# Side-chain replacements in a minibinder against a Comamonadaceae DNA methyltransferase

The starting design was a 63-residue minibinder that laid its second strand alongside a strand of the target, a Comamonadaceae DNA methyltransferase (possibly a single domain of it). All structures and outcomes here were computed predictions, not laboratory measurements.

Target sequence: MRFLSLQYLTIHPIERKSTTAAADGAAHETFTVKLKNYVLLSPEAINQDDAKRIKLQAVINQEPLALIEYWAVDPDYDGRVFRSVWQDYRGNTANDGDALRVVTQAVVTTTAKPGPRKVCVRVVDVFGFEAEVVGIVGAT

Starting binder sequence: GRIELRFPFPDDEDIQGSITLTFEADGEPTEADLEEMRRFVRASGFPRVAERFERWLREYRAR

Structure prediction before any mutation:
């Protein structure tokens, strides 16, 4: 077995807000998901001397999410099957005008549901490594 | 092929996170592999990553 990488992903607390009933009469909820940090450690990073490693860390601290190629949100994750309701990727301008980076915040609207929600966030970096966070958003 | 081990962080903070370790699988990790991973984790400069990795490593070695 050969170690390839460690992927560390964190998100801010997920916000859950009720919205006014839509034109179809159904209640809706909006989830706000914000990425916080994404850190990739690889064998190439070990081979850096201390000066280069400090410089790389300073760049990561300045742009902590720069390695992300694609990320997606399932606001009603059942624990088994991921259904991407919202996504962003490099080259996409549908969420903002910056095709060079993904957005760092997702605002996802879905049909309201009582009780706690599992919100699954999946990330793929420019090297094809993956990370996932499942947040549980409080019962109301 | 690749194997992913994922460790979620539901802790006493509101922040949700995970560590994913990705391997090229052809056997169990050697002690040298484990020490290489420890070096990576320490170089990250993220105390939560280091703390979770040391817990995982301790449990892994106890098997």
């Amino acid at each position: 077995m050969r170690f390839l990488s460690l992927q560390y992903l964190t998100i801010h607390p997920i916000e859950r807000k009720s919205t006014t009933a839509a034109a179809d009469g159904a209640a809706h909820e909006t989830f706000t998901v914000k990425l916080k940090n994404y850190v990739l450690l690889s064998p190439e990073a070990i081979n850096q001397d201390d000066a280069k490693r400090i410089k790389l860390q300073a760049v990561i601290n300045q742009e902590p999410l720069a390695l992300i190629e694609y990320w997606a949100v399932d606001p009603d994750y059942d624990g088994r099957v991921f259904r991407s309701v919202w996504q962003d990727y490099r080259g996409n301008t549908a969420n903002d005008g910056d095709a060079l980076r993904v957005v760092t915040q997702a605002v996802v609207t879905t049909t309201a549901k009582p009780g706690p929600r599992k919100v699954c966030v999946r990330v793929v970096d420019v090297f094809g490594f993956e990370a996932e966070v499942v947040g549980i958003v409080g019962a109301t | 092929g690749r194997i992913e081990l994922r460790f979620p962080f539901p802790d006493d903070e509101d922040i949700q996170g995970s560590i994913t370790l990705t391997f090229e699988a052809d056997g169990e990790p050697t002690e040298a592999d484990l020490e290489e991973m420890r070096r990576f984790v320490r170089a990250s400069g993220f105390p939560r990553v280091a703390e979770r990795f040391e817990r995982w490593l301790r449990e892994y070695r106890a098997r």

Binder Gln16, Ser18, Thr20, Thr22 and Glu24 made backbone hydrogen bonds along the target from Ile11 to Arg2. Binder Ile19 and Leu21 packed against target Leu6, while the binder's first helix brought Phe40 against target Phe3, Leu41, Ser42 and Pro43. Each trial altered the template, meaning the best design so far, and was compared with it.

## Trial 1: Glu4→Arg and Ala25→Phe

Binder Glu4, in the first strand, lay near the like-charged target Glu130, and Ala25, in the second, had no stable target contact. With Glu4→Arg and Ala25→Phe, predicted binding improved greatly, and this design became the template.

Arg4 formed a salt bridge with target Glu130, and Phe25 packed on target Met1. Relief of charge repulsion and added hydrophobic contact were both plausible causes, although the trial did not separate them.

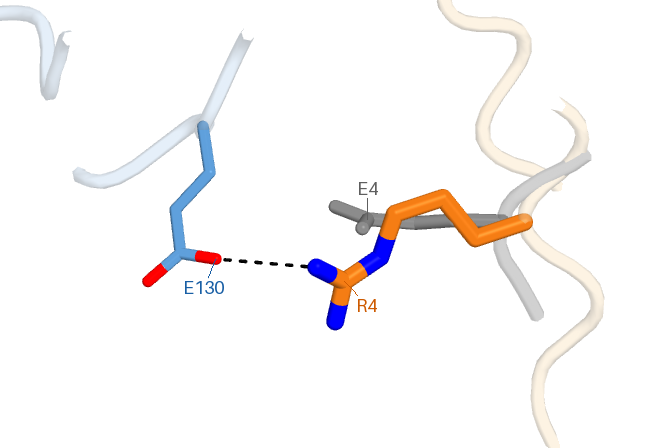
Glu4→Arg beside target Glu130, with the old side chain gray, the new one orange and target residues blue. Each close-up shows one of several predicted models, with close polar atoms joined by dashes; a bond that most other predictions lack is treated as absent in the text.

## Trial 2: Thr22→Ser and Met37→Leu

Binder Thr22 made a backbone hydrogen bond with target Ser5, and Met37, in the first helix, packed on target Met1. The pair weakened the predicted interaction and was discarded.

Ser22 kept the backbone bond, but Leu37 only grazed target Met1 and Leu4, and binder Glu36 lost its contact with Leu4. Leucine's shorter reach or serine's lower strand preference could have been responsible.

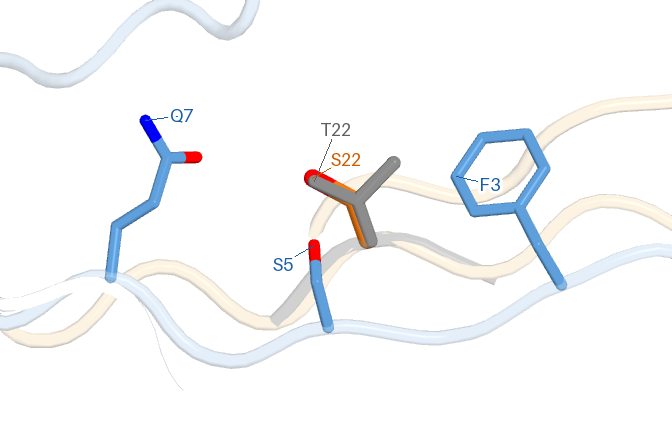
Thr22→Ser with target Phe3, Ser5 and Gln7.

## Trial 3: Phe40→Val

In the template, binder Phe40 nestled among target Leu4, Ser5, Leu6, Ser42, Pro43 and Ile46. In the modelling, Phe40→Val appeared to compromise binding, and it was not kept.

Val40 packed only on target Phe3, and binder Phe23 lost its contact with target Leu4. Valine was probably too small to fill the largely hydrophobic site occupied by the ring.

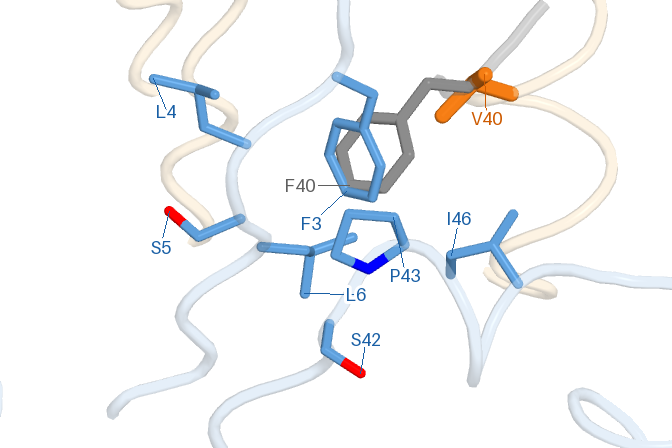
Phe40→Val with target Phe3 through Leu6, Ser42, Pro43 and Ile46.

## Trial 4: Thr20→Val and Phe23→Asn

In the pairing strand, binder Thr20 shared a backbone hydrogen bond with target Gln7, and Phe23 packed on target Leu4. Together, Thr20→Val and Phe23→Asn were highly unfavorable for predicted binding, so the template stood.

Both contacts persisted, but binder Arg6 lost its salt bridge to target Glu132, and binder Gln16 switched its backbone partner from target Ile11 to Val134. A small polar amide may have been a poor match for leucine, though neither replacement was isolated here.

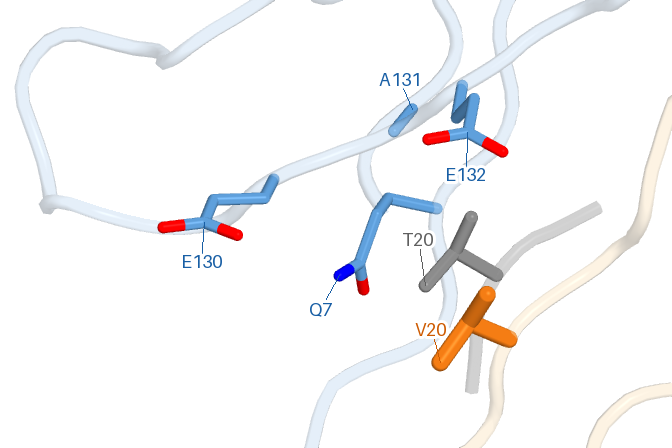
Thr20→Val with target Gln7, Glu130, Ala131 and Glu132.

## Trial 5: Phe40→Tyr

This replacement added a hydroxyl to the binder ring lodged between target Leu4 to Leu6 and Ser42, Pro43 and Ile46. With Phe40→Tyr, computed binding weakened, and phenylalanine stayed.

Tyr40 packed on target Met1 and Phe3 instead. Since valine had also lost the original contacts, the site seemed to need a large side chain without a polar tip.

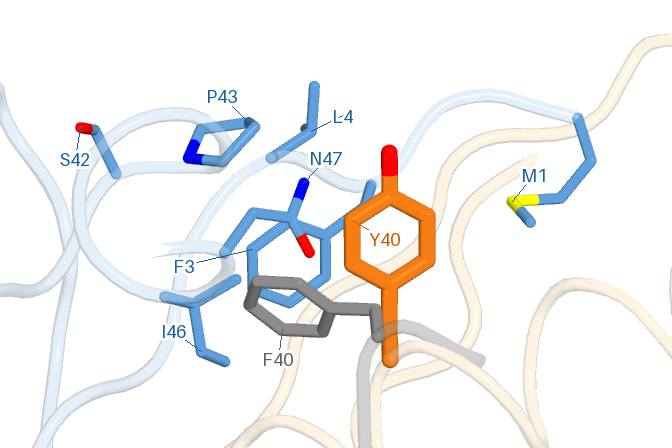
Phe40→Tyr with target Met1, Phe3, Leu4, Ser42, Pro43, Ile46 and Asn47.

## Trial 6: Leu21→Phe

Binder Leu21, midway along the pairing strand, rested on target Leu6. Leu21→Phe weakened the modelled interaction and was dropped.

Phe21 still reached Leu6, but binder Phe23 and Glu36 lost their packing on target Leu4, and binder Glu24 lost its backbone bond to target Phe3. The ring probably fitted less well than leucine and disturbed its neighbors.

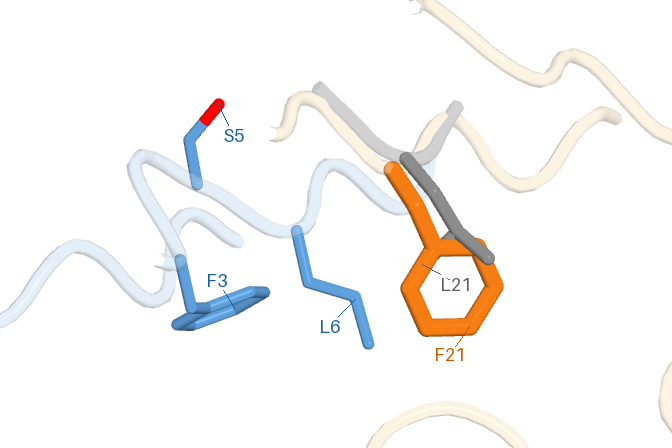
Leu21→Phe with target Phe3, Ser5 and Leu6.

## Trial 7: Arg6→Pro

Binder Arg6, in the first strand, packed against target Glu132 and formed a salt bridge with it. Arg6→Pro appeared neutral in the predictions, leaving the template unchanged.

Pro6 had no lasting target contact. The salt bridge evidently contributed little, perhaps because water competes well for exposed charges.

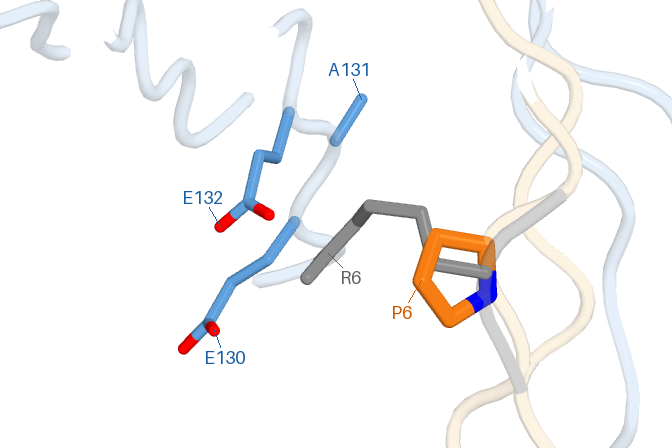
Arg6→Pro with target Glu130, Ala131 and Glu132.

## Trial 8: Phe46→Leu

Binder Phe46, in the loop after the first helix, packed on target Leu6 and Tyr8. Phe46→Leu was about neutral for predicted binding and was not adopted.

Leu46 merely brushed Leu6. The ring's contacts may have been dispensable because the binder's pairing strand already covered that residue.

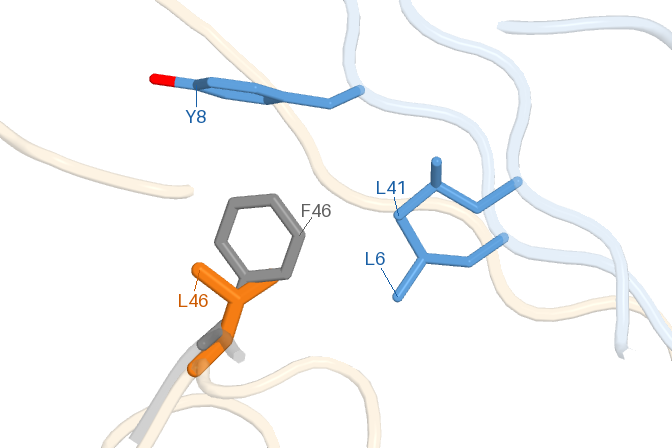
Phe46→Leu with target Leu6, Tyr8 and Leu41.

## Trial 9: Glu24→Gly

Binder Glu24, late in the pairing strand, made backbone hydrogen bonds with target Arg2 and Phe3 and packed on Phe3. With Glu24→Gly, predicted binding improved, and the variant became the new template.

Gly24 kept the backbone bonds, and binder Arg2 now packed on target Phe3. Removing the glutamate probably cleared room around that aromatic ring, while the strand pairing needed no side chain here.

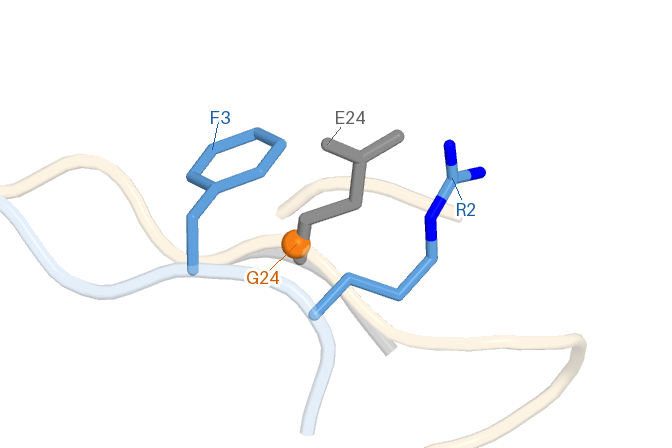
Glu24→Gly with target Arg2 and Phe3.

## Trial 10: Gly17→Arg

Binder Gly17, early in the pairing strand, made only faint contact with target Leu9, Thr10 and Val133. Gly17→Arg weakened the computed interaction and was set aside.

Arg17 hydrogen-bonded to target Tyr8 and packed on Tyr8 and Thr10, while binder Phe9 lost its contact with Tyr8. The long side chain seemed to displace aromatic packing worth more than its own contacts.

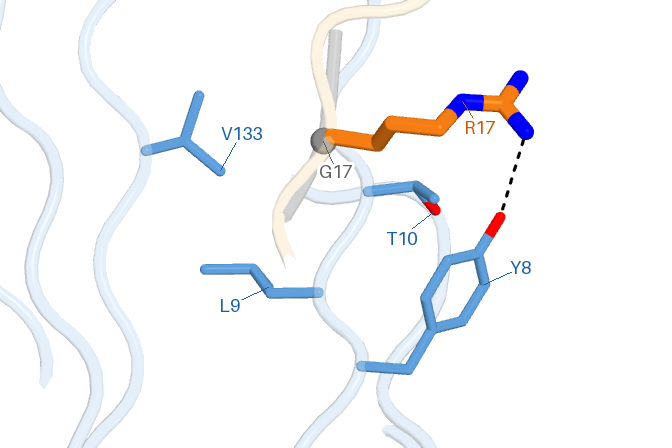
Gly17→Arg with target Tyr8, Leu9, Thr10 and Val133.

## Trial 11: Gln16→Arg

Binder Gln16 packed on target Ile11 and shared a backbone hydrogen bond with it. In the model, Gln16→Arg appeared to make little difference to binding, and the template was retained.

Arg16 preserved the backbone bond and packed on target Pro13 instead. At this end of the strand, the backbone probably mattered more than the side chain.

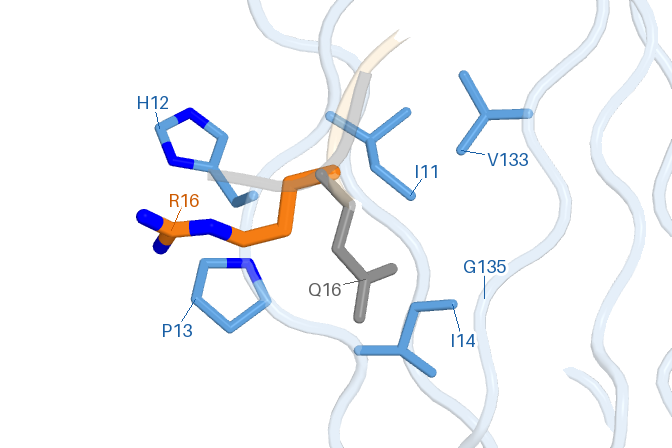
Gln16→Arg with target Ile11 through Ile14, Val133 and Gly135.

## Trial 12: Glu36→Asp

Binder Glu36, in the first helix, lay against target Met1 and Leu4. Glu36→Asp was essentially neutral for expected binding and was not carried forward.

The shorter Asp36 scarcely reached either residue, suggesting that glutamate's packing on these nonpolar side chains had added little.

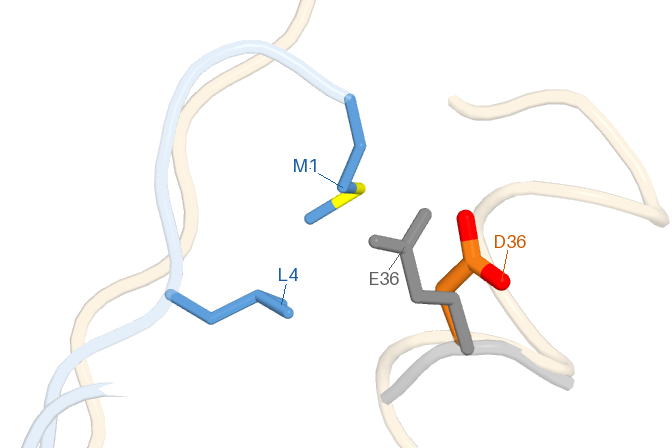
Glu36→Asp with target Met1 and Leu4.

## Trial 13: Phe25→Glu

Binder Phe25, at the end of the pairing strand, packed on target Met1. With Phe25→Glu, predicted binding weakened sharply, and the replacement was rejected.

Glu25 left Met1 to form a salt bridge with target Arg2. Binder Arg2 and Thr22 lost their packing on target Phe3, and Thr22 lost its hydrogen bond to target Gln7. The new charge pair apparently could not make up for a ring that helped seat this end of the strand.

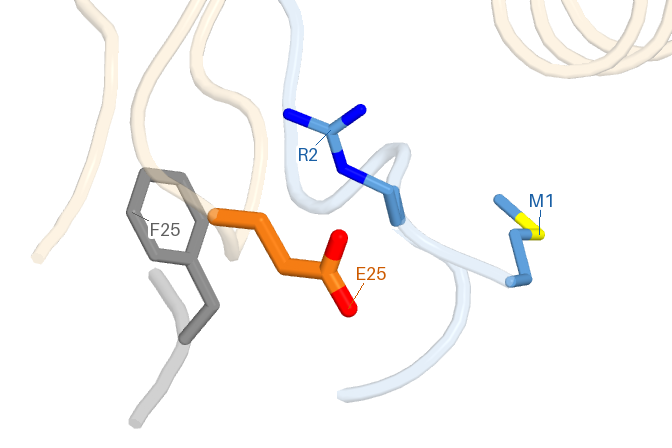
Phe25→Glu with target Met1 and Arg2.

## Trial 14: Thr20→Val

Binder Thr20, which packed on target Gln7 and bonded to its backbone, was this time replaced alone. Thr20→Val left the modelled interaction about the same, and threonine stayed.

Val20 kept the backbone bond and packed on target Ala131. Both residues are β-branched and suit strands, so the hydroxyl seemed unnecessary. This pointed to Phe23→Asn as the likelier cause of the loss in trial 4, although the template had since changed.

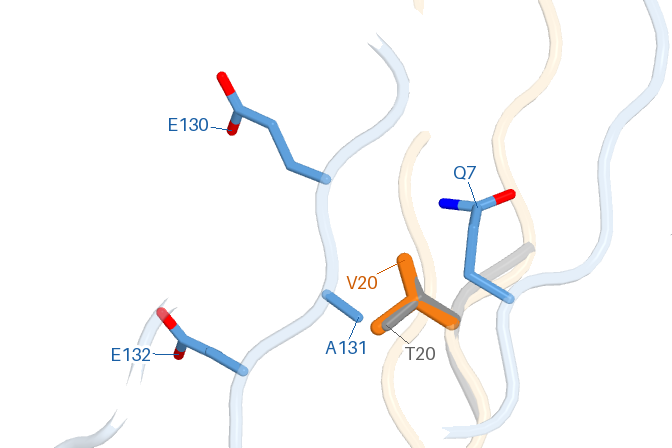
Thr20→Val with target Gln7, Glu130, Ala131 and Glu132.

## Trial 15: Gln16→Ala and Phe23→Leu

Binder Gln16 paired with and packed on target Ile11, while Phe23 packed on target Leu4. In the predictions, Gln16→Ala with Phe23→Leu appeared to compromise binding severely, and neither was kept.

Ala16 retained the Ile11 contacts, but Leu23 packed on target Met1, which binder Phe25 no longer did. Binder Thr22 also lost its contacts with target Gln7 and Phe129. Because position 16 had tolerated arginine, the missing ring at 23 was the stronger suspect, though it was not tested alone.

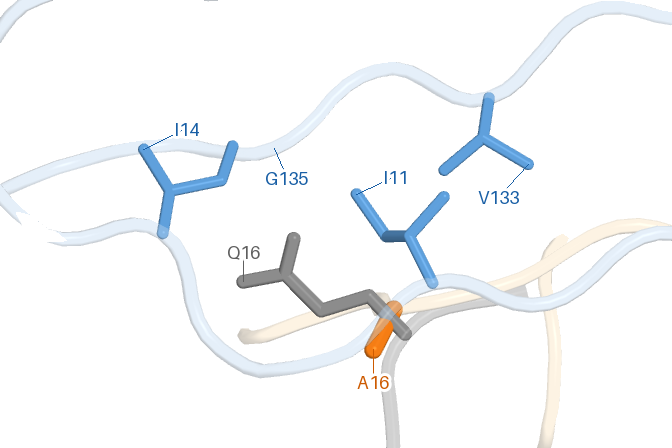
Gln16→Ala with target Ile11, Ile14, Val133 and Gly135.

## Trial 16: Glu36→Asn

This replacement shortened and neutralized binder Glu36, the helix residue resting on target Met1 and Leu4. Glu36→Asn was roughly neutral for computed binding, so the template stood.

Like aspartate, Asn36 only skimmed those residues. Neither length nor charge seemed important at this position.

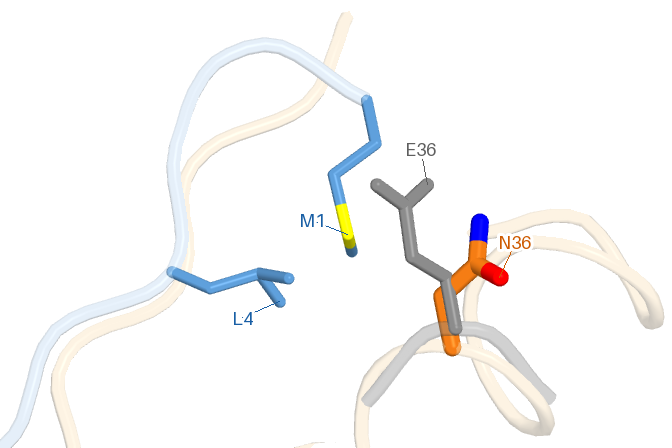
Glu36→Asn with target Met1 and Leu4.

## Trial 17: Gly24→Glu and Phe25→Leu

Binder Gly24 paired with the backbone of target Arg2 and Phe3, and Phe25 lay on target Met1. With Gly24→Glu and Phe25→Leu, predicted binding fell steeply, and both were discarded.

The backbone bonds held and Leu25 still touched Met1, but Glu24 packed on target Phe3 while binder Arg2 and Thr22 ceased to. Reversing trial 9 probably explained part of the loss, and the smaller residue at 25 may have added to it.

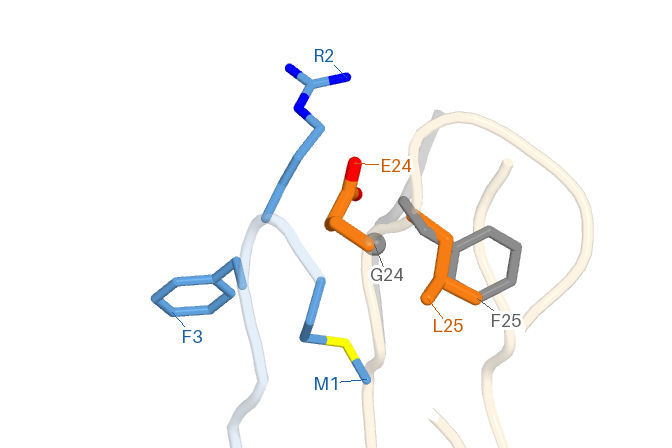
Gly24→Glu and Phe25→Leu with target Met1, Arg2 and Phe3.

## Trial 18: Leu21→Met

Binder Leu21, packed on target Leu6, was exchanged for an unbranched side chain of similar size. Leu21→Met greatly weakened the predicted interaction and was not retained.

Met21 still contacted Leu6, but binder Thr22 lost its hydrogen bond to target Gln7 and its packing on target Phe129. Taken with the phenylalanine result, this suggested a need for leucine's particular shape, although the contacts did not fully explain so large a loss.

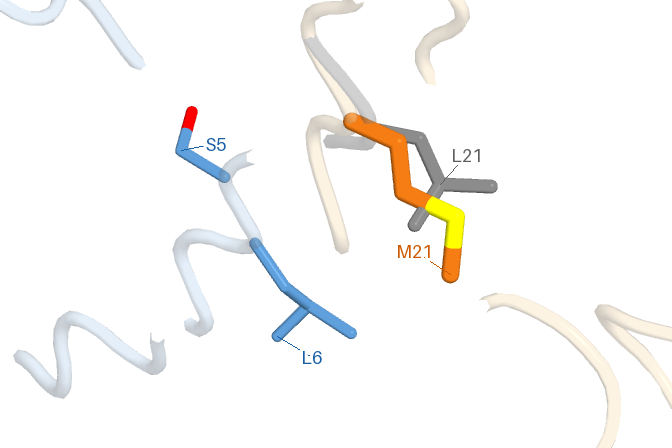
Leu21→Met with target Ser5 and Leu6.

## Final design

The best design was the template from trial 9, carrying Glu4→Arg, Glu24→Gly and Ala25→Phe. Its interface was modelled with confidence, and its predicted binding was far better than that of the starting design.

Final binder sequence: GRIRLRFPFPDDEDIQGSITLTFGFDGEPTEADLEEMRRFVRASGFPRVAERFERWLREYRAR

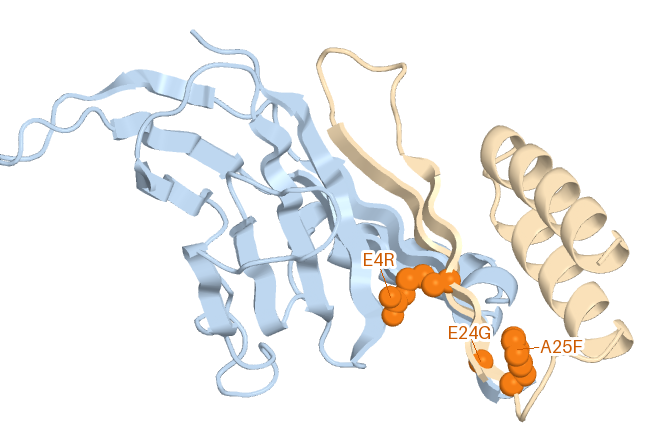
The final complex, with the target pale blue, the binder pale orange and side chains that differ from the start as orange spheres.

## What the predictions favored

The predictions favored a binder strand paired along target Arg2 to Ile11 and supported by closely fitted hydrophobic side chains. These were leucine at binder position 21 against target Leu6, phenylalanine at 40 between target Leu4 to Leu6 and Pro43 and Ile46, and phenylalanine at 25 on target Met1. Phenylalanine at 23, on target Leu4, also seemed preferred, though only from paired replacements.

Glycine was favored over glutamate at binder position 24, beside target Phe3, and over arginine at 17, near target Tyr8. Arginine at 4 complemented target Glu130, but its benefit was never separated from that of Phe25. Binder positions 6, 16, 20, 36 and 46 tolerated the single replacements tried.

The changes to avoid were a smaller or hydroxylated residue at 40, an aromatic or unbranched one at 21, and, as seen at 17 and 25, new polar contacts gained at the expense of aromatic packing.